Biochemist: The target is a DinB-like domain-containing protein from Pirellulaceae. Both sequences are below, with residues numbered sequentially along each chain.

Target: MNELLRTIEAYAKGPDRLESAVAGLAREQRHAKPGPGDWSIHEVVVHLADSDSVSIERMKRIAAMEEPKLLDYDETAFIRELKPELQTIEDALLLFRVNRRQWSRVLRTLPESIFDRVGHHSVSGPVSLRQMIPLYIEHLEGHLAFIRQKRERLMCPLETEQ

Starting antibody, heavy and light chains: VH: EVQLVESGGGLVQPGGSLRLSCAASGFTLRDYRMHWVRQAPGKGLEWVASIRASVDLTYYADSVKGRFTISADTSKNTAYLQMNSLRAEDTAVYYCARGKAGHDFFSFFSFEYWGQGTLVTVSS VL: DIQMTQSPSSLSASVGDRVTITCRASQSGNGPLAWYQQKPGKAPKLLIYSVSKLQSGVPSRFSGSRSGTDFTLTISSLQPEDFATYYCQQFDLGSFTYTFGQGTKVEIK

Folding the sequences together gives this model.
């Protein structure tokens, strides 16, 4: 129980961590693509909003339905096909914040037995609500590391970049 | 470039203690999931412990839980493994490893960079 | 916990052979799986992550696939530098822990 609540609080702090990671970037820096096939920081933030919306819907199904089916989605196709340049970073950050804030409020109230309920992911197989919370903490933290790598490449004045 | 250098291995008696260090360079350790993986002589690989220092999340293999503690000193860019109540079956080469970064979610659970390892021998 | 049973434990092959190595998970619906190569006295090297994705700098003769609880590493045409021990590794969603297969040693025939 104490470990579960601690994990929920780490999940809930994600929006502040994301906002901090992109703070102070100019528009050109957010949209820069470091190499072929790589996502810009803008696209990573849009992806985080998409992924979080999908994960919260999955968690709601697990908590509210009996052994729900959980569909996989193609995150690359979402970025490639759905006009990420029209999805502002400000709206993506706000969506991420509001989604996590509201869902965390619910998570804190759920009986511990609900966290043992299972959904059936089309690729990963069975997953419990208890498992999904640390998975999406890790998902954010991995992308934050990726954003920081991109910032270093963009902010390295010792390279030949002008 | 990314480098991981383990140290602190040696010969220790059963019931003893030892502290391993993993000095990281070429990246900010705080931002990555760090791992200890061990390999007994002539045997396969066994995951031991993991830490994500940025959010203070740690996990342990059942075989070491309660005896080993993984930690990080982000100001020194160094991860540690405190090993207490050592047993003969803890004899192994201990590798430090860094998790993969990228936009592919499942890649985060693989070990992209490894150190050279440090030998721990638990023997009377 | 999920157990990974890797087979074969060893095999002998010639340069140019097609080699397959299998890891079987004890439960269906496992999390992501990776493959590593280890040469004697060296640290392991990541080959395949996320079941089938090739790590940067790894030759395209290496590939990974999945069928149910069976995961396969394939070397399409074995090269002299491919004689090594290979390990699969899975992440266990239930315990947030990592499990390696027992290893497969690929030797020169």
């Amino acid at each position: 129980m104490n470990e579960l609540l601690r994990t929920i609080e780490a999940y809930a702090k994600g929006p502040d961590r994301l906002e901090s990671a992109v703070a102070g970037l100019a528009r050109e820096q957010r949209h820069a693509k470091p190499g072929p096939g790589d996502w810009s920081i803008h696209e990573v933030v849009v992806h985080l909003a998409d992924s979080d919306s999908v994960s919260i819907e999955r968690m709601k199904r697990i908590a509210a339905m009996e052994e729900p089916k959980l569909l996989d989605y193609d995150e690359t196709a979402f970025i490639r096909e759905l006009k990420p340049e029209l999805q502002t970073i400000e709206d993506a950050l706000l969506l991420f914040r509001v989604n996590r804030r509201q869902w965390s409020r619910v998570l804190r109230t759920l009986p511990e037995s609900i966290f043992d309920r299972v959904g059936h992911h089309s690729v990963s197989g069975p997953v419990s609500l208890r498992q999904m919370i640390p998975l999406y903490i890790e998902h954010l933290e991995g992308h934050l590391a990726f954003i920081r790598q991109k910032r270093e490449r963009l902010m390295c004045p010792l390279e030949t970049e002008q | 470039e990314v480098q991981l250098v383990e140290s602190g291995g040696g010969l220790v008696q059963p019931g003893g203690s030892l502290r391993l260090s993993c000095a990281a360079s070429g990246f900010t350790l705080r931002d990555y999931r760090m791992h200890w993986v061990r390999q007994a002589p002539g045997k396969g690989l066994e995951w031991v412990a993991s830490i994500r220092a940025s959010v203070d999340l740690t996990y342990y293999a059942d075989s070491v839980k309660g005896r080993f503690t993984i930690s990080a000193d982000t100001s020194k860019n160094t991860a540690y493994l405190q090993m207490n109540s050592l047993r003969a079956e803890d004899t192994a080469v201990y590798y430090c490893a860094r998790g993969k970064a990228g936009h592919d979610f499942f890649s985060f659970f693989s070990f992209e960079y490894w150190g050279q390892g440090t030998l721990v021998t638990v023997s009377s | 916990d999920i157990q990974m049973t890797q087979s074969p434990s060893s095999l002998s092959a010639s340069v140019g052979d097609r080699v397959t190595i299998t890891c079987r998970a004890s439960q269906s619906g496992n999390g992501p799986l990776a493959w590593y190569q280890q040469k004697p006295g060296k640290a392991p090297k990541l080959l395949i992550y996320s079941v089938s994705k090739l790590q940067s700098g790894v030759p395209s003769r290496f590939s990974g696939s999945r069928s149910g609880t069976d995961f396969t590493l394939t070397i399409s045409s074995l090269q002299p530098e491919d004689f090594a021990t290979y390990y699969c590794q899975q992440f266990d969603l239930g315990s947030f822990t990592y499990t390696f297969g027992q290893g497969t040693k690929v030797e020169i025939k």

Every effect on binding discussed here comes from a computed interface score, and the structures are models too; nothing was measured at the bench. Trial 1 makes a double swap in the starting design: heavy Asp31 to Tyr in CDR-H1 and heavy Gly102 to His in CDR-H3. How does it fare?

Structural biologist: It is predicted to be harmless but no gain, so the starting design remains the best design so far. Asp31 packs against the target's Arg148 and forms a salt bridge with it. Tyr31 gives up the charge pairing but still packs there and adds a hydrogen bond, which may be why little changes. His102, like Gly102, makes only slight contact with the target, near His143 and Phe146.

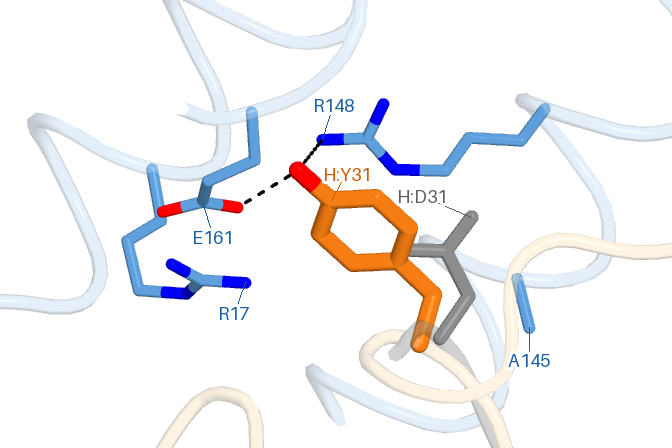
Heavy Asp31 to Tyr, with the old side chain in gray, the new one in orange and target residues Arg17, Ala145, Arg148 and Glu161 in blue. Only one of the repeated predictions is pictured each time, with dashes for its possible hydrogen bonds; only those that persist from model to model count as bonds in the text.

Biochemist: Trial 2 changes heavy Asp104 to Ser, in CDR-H3. What does the smaller, neutral side chain do?

Structural biologist: The two designs rank about level in silico, and the swap is not kept. Asp104 sits near the target's Glu75, a like-charge pairing. Ser104 removes that repulsion but only grazes Glu75, so it probably offers little in return. Around it, heavy Phe105 picks up packing on Tyr136, while heavy Tyr32 loses Ala145 and heavy Phe108 loses His143.

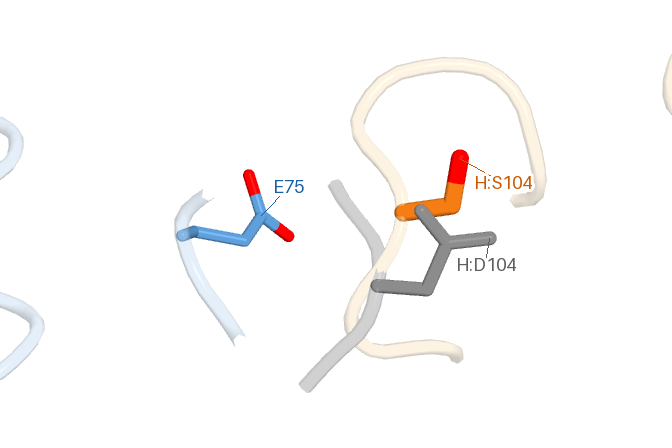
Heavy Asp104 to Ser beside target residue Glu75.

Biochemist: In trial 3, heavy Arg33 in CDR-H1 becomes Lys. Both are positively charged. Does the difference matter?

Structural biologist: It does: the Lys33 design ranks better in the predictions and becomes the best design so far. Arg33 packs on the target's Glu138 and forms a salt bridge with it, and Lys33 does the same. Elsewhere, heavy Tyr59 gains a hydrogen bond to Glu138, while heavy Phe109 loses its packing there and light Leu93 loses Leu135. The smaller Lys may leave room for Tyr59, but the contacts alone don't settle it.

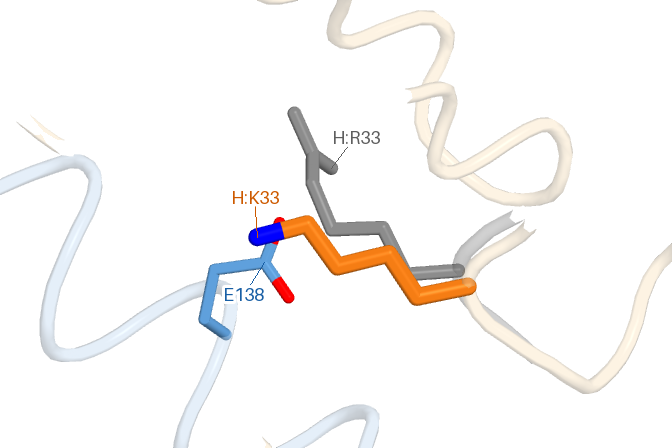
Heavy Arg33 to Lys beside target residue Glu138.

Biochemist: Trial 4 takes heavy Tyr32, also in CDR-H1, to Phe, which removes just the hydroxyl. What happens?

Structural biologist: Almost nothing, by prediction: the swap is neutral and is not carried forward. Tyr32 packs on the target's Ala145 and Gln149 and hydrogen-bonds to Gln149. Phe32 keeps the packing and loses the hydrogen bond. The aromatic ring may therefore matter more here than the hydroxyl, which seems to add little.

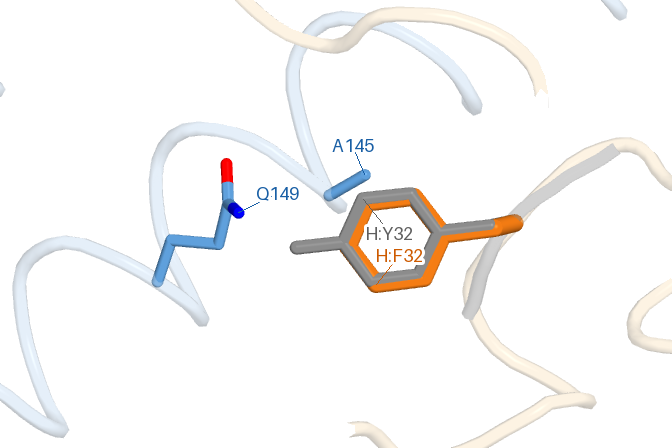
Heavy Tyr32 to Phe beside target residues Ala145 and Gln149.

Biochemist: Trial 5 pairs two CDR-H3 swaps, heavy Ala101 to Val and heavy His103 to Glu. What is the verdict?

Structural biologist: The pair outperforms the best design so far in silico and takes its place. His103 packs on the target's Trp39 and Phe146. Glu103 keeps both, adds packing on Asp38 and hydrogen-bonds to the backbone of Trp39. That bond may outweigh the closeness of Asp38, which is also negative. Val101 makes only light contact where Ala101 packed on Ala145, so Glu103 looks the likelier contributor, though the two were not separated.

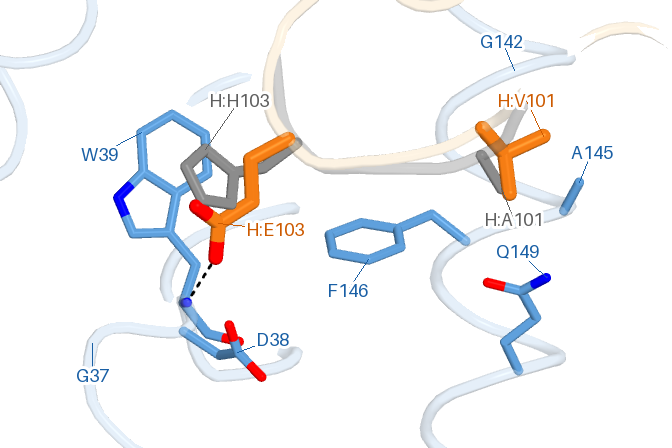
Heavy His103 to Glu and heavy Ala101 to Val, with target residues Gly37, Asp38, Trp39, Gly142, Ala145, Phe146 and Gln149.

Biochemist: Trial 6 combines heavy Arg52 to Lys in CDR-H2 with heavy Phe108 to Gln in CDR-H3. Where does that land?

Structural biologist: It ranks far worse in the predictions, and the best design so far stands. Before the swaps, Arg52 packs on the target's Glu138 and Glu141 and forms a salt bridge with Glu138, while Phe108 packs on His139, Gly142 and His143. Afterwards, the model cannot place either new side chain reliably, so there are no new contacts to interpret. Replacing a large aromatic with a polar side chain is a plausible cause, but this trial can't divide the blame.

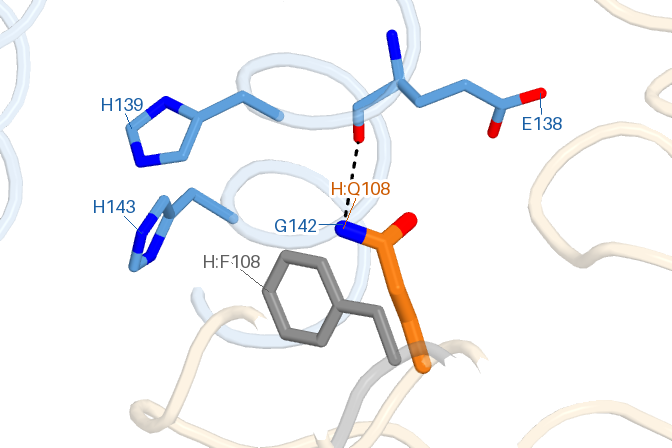
Heavy Phe108 to Gln, with target residues Glu138, His139, Gly142 and His143.

Biochemist: Trial 7 joins heavy Gly102 to Phe, in CDR-H3, with light Leu93 to Ile, in CDR-L3. How does the pair do?

Structural biologist: It is predicted to bind more weakly, so neither swap is kept. Phe102 does pack on the target's Gly142, His143 and Phe146, where Gly102 made only slight contact. But heavy Glu103 loses its hydrogen bond to the Trp39 backbone, and heavy Tyr32 loses Ala145. Meanwhile, Leu93 packs on Ser124 and Leu135, and Ile93 touches them only lightly. The bulk of Phe102 may disturb its neighbors, but either swap could be responsible.

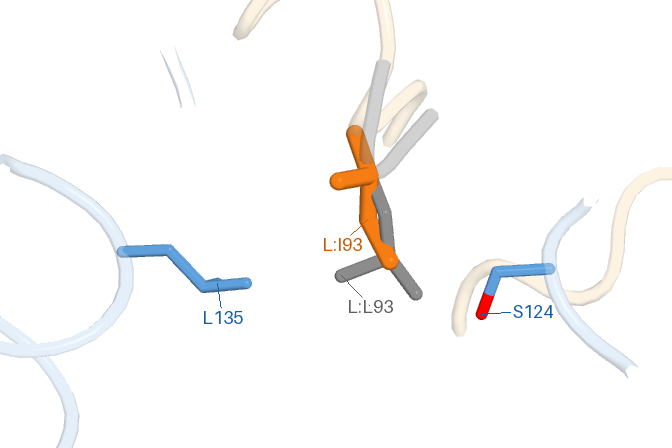
Light Leu93 to Ile beside target residues Ser124 and Leu135.

Biochemist: Trial 8 returns to heavy position 33, this time Lys33 to Asp. What does reversing the charge do?

Structural biologist: It is predicted to be very harmful, and Lys33 stays. Lys33 packs on the target's Glu138 and pairs with its charge. Asp33 puts a negative side chain next to that negative residue, so attraction probably gives way to repulsion. Heavy Tyr59 also loses its hydrogen bond to Glu138.

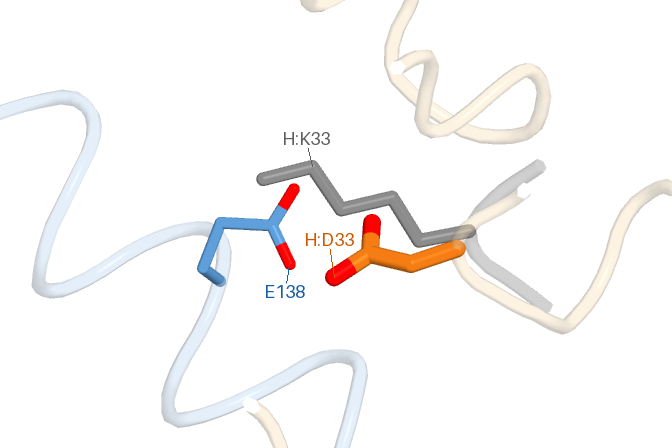
Heavy Lys33 to Asp beside target residue Glu138.

Biochemist: In trial 9, heavy Tyr32 becomes Gly and light Phe96, in CDR-L3, becomes Ile. What is the effect?

Structural biologist: The pair ranks about the same in silico, and the best design so far is unchanged. Tyr32 packs on the target's Ala145 and hydrogen-bonds to Gln149; Gly32 has no lasting contact with the target. Ile96 still packs on Gln131, Pro134 and Leu135, as Phe96 does, perhaps because any greasy side chain of fair size can serve there. Losing the Tyr32 contacts seems to cost little, unless Ile96 is compensating.

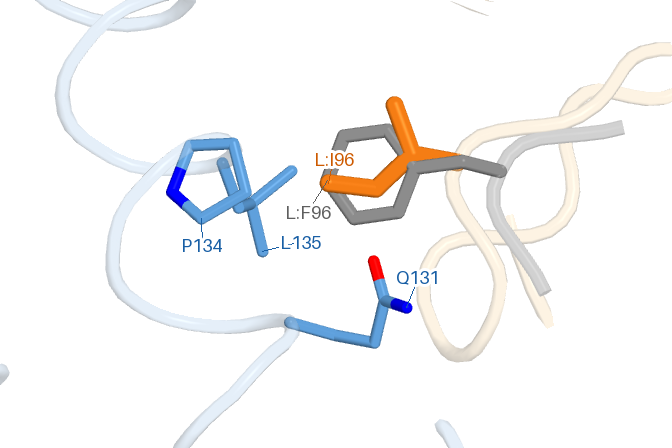
Light Phe96 to Ile beside target residues Gln131, Pro134 and Leu135.

Biochemist: Trial 10 adds a hydroxyl: heavy Phe105 to Tyr, in CDR-H3. Is that useful?

Structural biologist: No, it underperforms in silico, and Phe105 is retained. Phe105 packs on the target's Leu135 and His139. Tyr105 keeps that packing and even gains a hydrogen bond to the backbone of Leu135. Heavy Arg52 stops packing on Glu138, but the contacts don't really explain the drop.

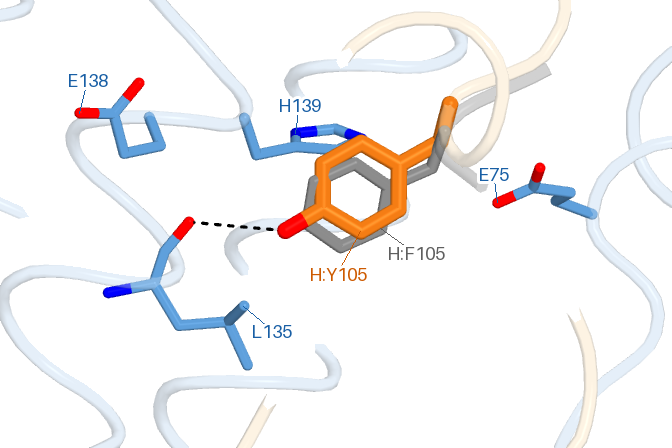
Heavy Phe105 to Tyr, with target residues Glu75, Leu135, Glu138 and His139.

Biochemist: Trial 11 lengthens heavy Asp31 to Glu, keeping the negative charge. Does the extra reach count?

Structural biologist: Not in the predictions, which put the two designs about level; Asp31 remains. Asp31 has its salt bridge with the target's Arg148. Glu31 keeps that and adds one with Arg17, but it also comes close to the negative Glu141. The added attraction and repulsion may roughly cancel.

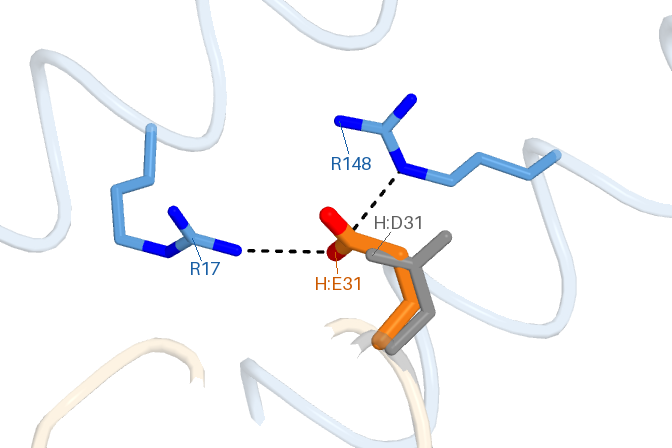
Heavy Asp31 to Glu beside target residues Arg17 and Arg148.

Biochemist: Trial 12 puts heavy Asp31 to Tyr together with light Gly94 to Tyr, in CDR-L3. What comes of it?

Structural biologist: This pair is predicted to bind more tightly, and both swaps carry forward in a new best design so far. Tyr31 again trades the salt bridge with the target's Arg148 for packing and a hydrogen bond. On the light chain, Gly94 makes a backbone hydrogen bond to Gln131, whereas Tyr94 packs on Pro126. Tyr31 brought no gain alongside His102 in trial 1, which hints at Tyr94, but the design around it has since changed and neither swap is tested alone here.

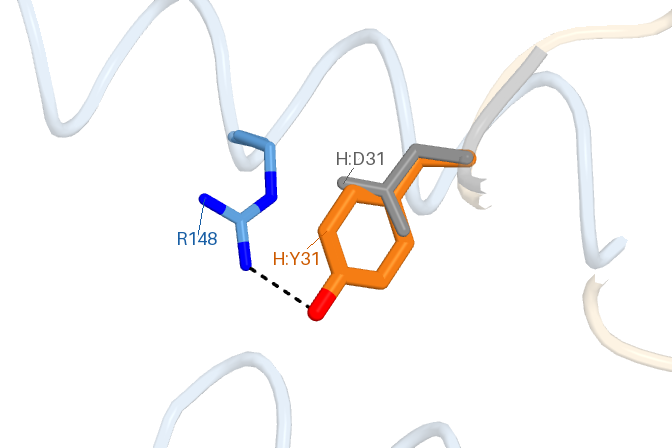
Heavy Asp31 to Tyr beside target residue Arg148.

Biochemist: Trial 13 makes two charge changes in CDR-H3: heavy Asp104 to Arg and heavy Phe108 to Glu. What is the result?

Structural biologist: The double swap ranks worse in silico and is dropped. Arg104 leaves the neighborhood of the target's Glu75, packs on Trp39 and hydrogen-bonds to Thr76. Glu108 keeps only Gly142 of the packing Phe108 had on His139, Gly142 and His143. Heavy Tyr31 also loses its hydrogen bond to Arg148. The lost aromatic packing is a reasonable suspect, though the pair can't prove it.

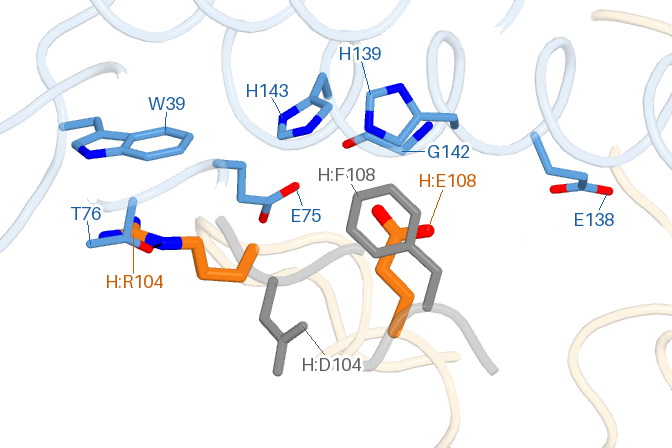
Heavy Phe108 to Glu and heavy Asp104 to Arg, with target residues Trp39, Glu75, Thr76, Glu138, His139, Gly142 and His143.

Biochemist: Trial 14 combines heavy Gly102 to Met with heavy Phe108 to Ser. How does it compare?

Structural biologist: Far worse, by prediction, so both original residues stay. Met102 makes only faint contact with the target's Phe146, little different from Gly102. Ser108 has no steady contact at all, where Phe108 packed on His139, Gly142 and His143. A small polar side chain probably can't fill the space of an aromatic ring, but Met102 isn't cleared.

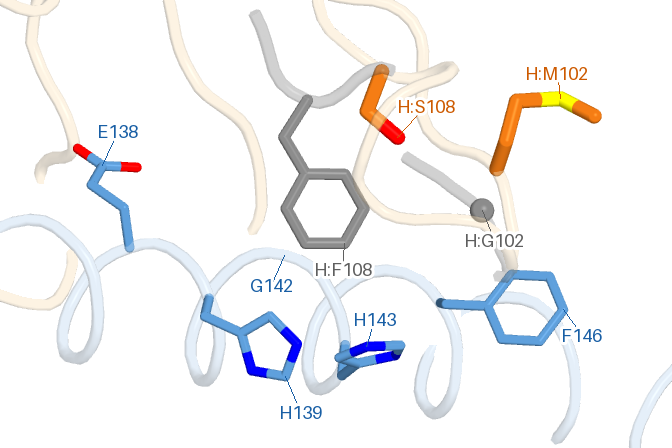
Heavy Gly102 to Met and heavy Phe108 to Ser, with target residues Glu138, His139, Gly142, His143 and Phe146.

Biochemist: Trial 15 changes heavy Phe108 to Glu by itself. What does the single swap show?

Structural biologist: It is predicted to be severely harmful, and Phe108 stays. With no partner swap, the loss belongs to this position. Glu108 packs only on the target's Gly142 and sits close to Glu138, so lost aromatic packing and like-charge repulsion both probably count. Heavy Glu103 also loses its hydrogen bond to the Trp39 backbone.

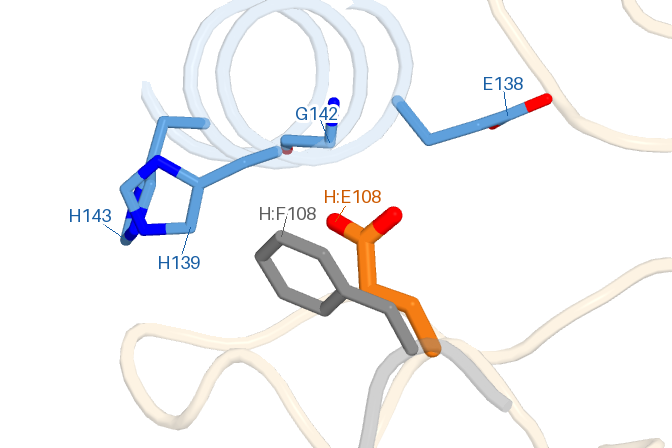
Heavy Phe108 to Glu, with target residues Glu138, His139, Gly142 and His143.

Biochemist: Trial 16 pairs heavy Tyr31 to His with heavy Glu103 to Pro. What do the predictions say?

Structural biologist: They rank it worse, and neither swap is kept. His31 still packs on the target's Arg148 but loses the hydrogen bond. Pro103 packs on Phe146 alone, giving up Asp38, Trp39 and the hydrogen bond to the Trp39 backbone. Pro has no polar side chain to replace that bond, a likely part of the loss, though His31 may share in it.

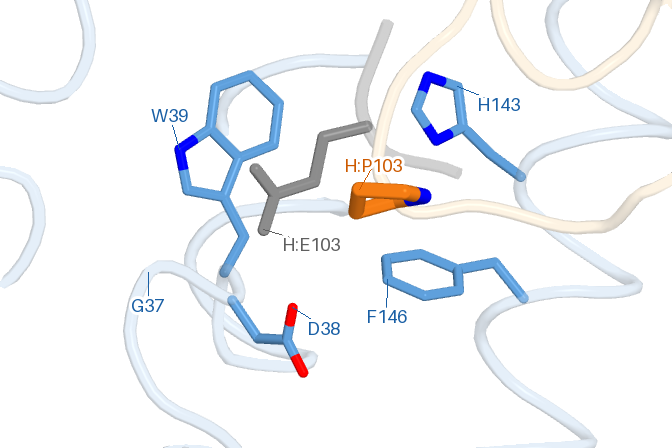
Heavy Glu103 to Pro, with target residues Gly37, Asp38, Trp39, His143 and Phe146.

Biochemist: Which design finishes as the overall best?

Structural biologist: The one from trial 12. It carries heavy Asp31 to Tyr, Arg33 to Lys, Ala101 to Val and His103 to Glu, plus light Gly94 to Tyr, and it ranks far better than the start in silico.

Final antibody, heavy and light chains: VH: EVQLVESGGGLVQPGGSLRLSCAASGFTLRYYKMHWVRQAPGKGLEWVASIRASVDLTYYADSVKGRFTISADTSKNTAYLQMNSLRAEDTAVYYCARGKVGEDFFSFFSFEYWGQGTLVTVSS VL: DIQMTQSPSSLSASVGDRVTITCRASQSGNGPLAWYQQKPGKAPKLLIYSVSKLQSGVPSRFSGSRSGTDFTLTISSLQPEDFATYYCQQFDLYSFTYTFGQGTKVEIK

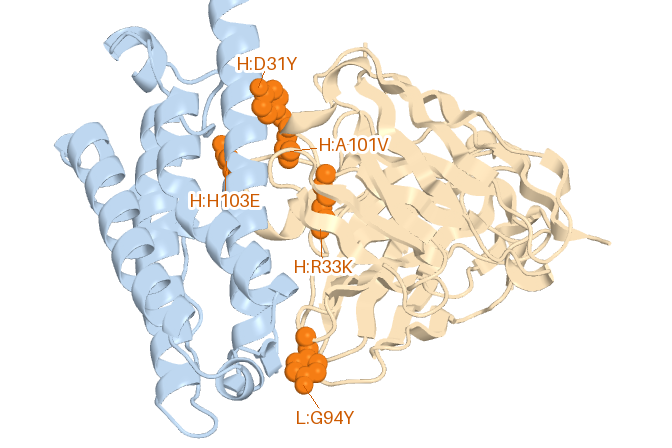
The whole final complex, with the target in pale blue, the binder in pale orange and the side chains that differ from the start as orange spheres.

Biochemist: So what does this target want from a binder?

Structural biologist: The predictions favor an aromatic anchor at heavy 108, against the target's His139, Gly142 and His143. Glu fails there alone, and Gln and Ser fail in pairs. Heavy 105 favors Phe over Tyr, beside Leu135 and His139.

Heavy 33 wants a positive charge facing Glu138, with Lys ahead of Arg; avoid a negative one there. At heavy 103, Glu suits the Trp39 backbone and Phe146, although its gain came with Val101 and Pro's loss came with His31.

Other positions look more forgiving. Heavy 31 accepts Asp, Glu or Tyr near Arg148. Heavy 32 tolerates Phe, and Gly when light 96 is Ile. Heavy 104 tolerates Ser. Light 96 seems to need only a greasy side chain against Pro134 and Leu135, and Tyr at light 94 is promising, though it was tried only with Tyr31.

Some questions stay open. Heavy Arg52 pairs with Glu138, but Lys was tested there only beside a damaging change at 108. Larger residues at heavy 102 never helped, yet always came with another swap, so keeping Gly is the cautious choice.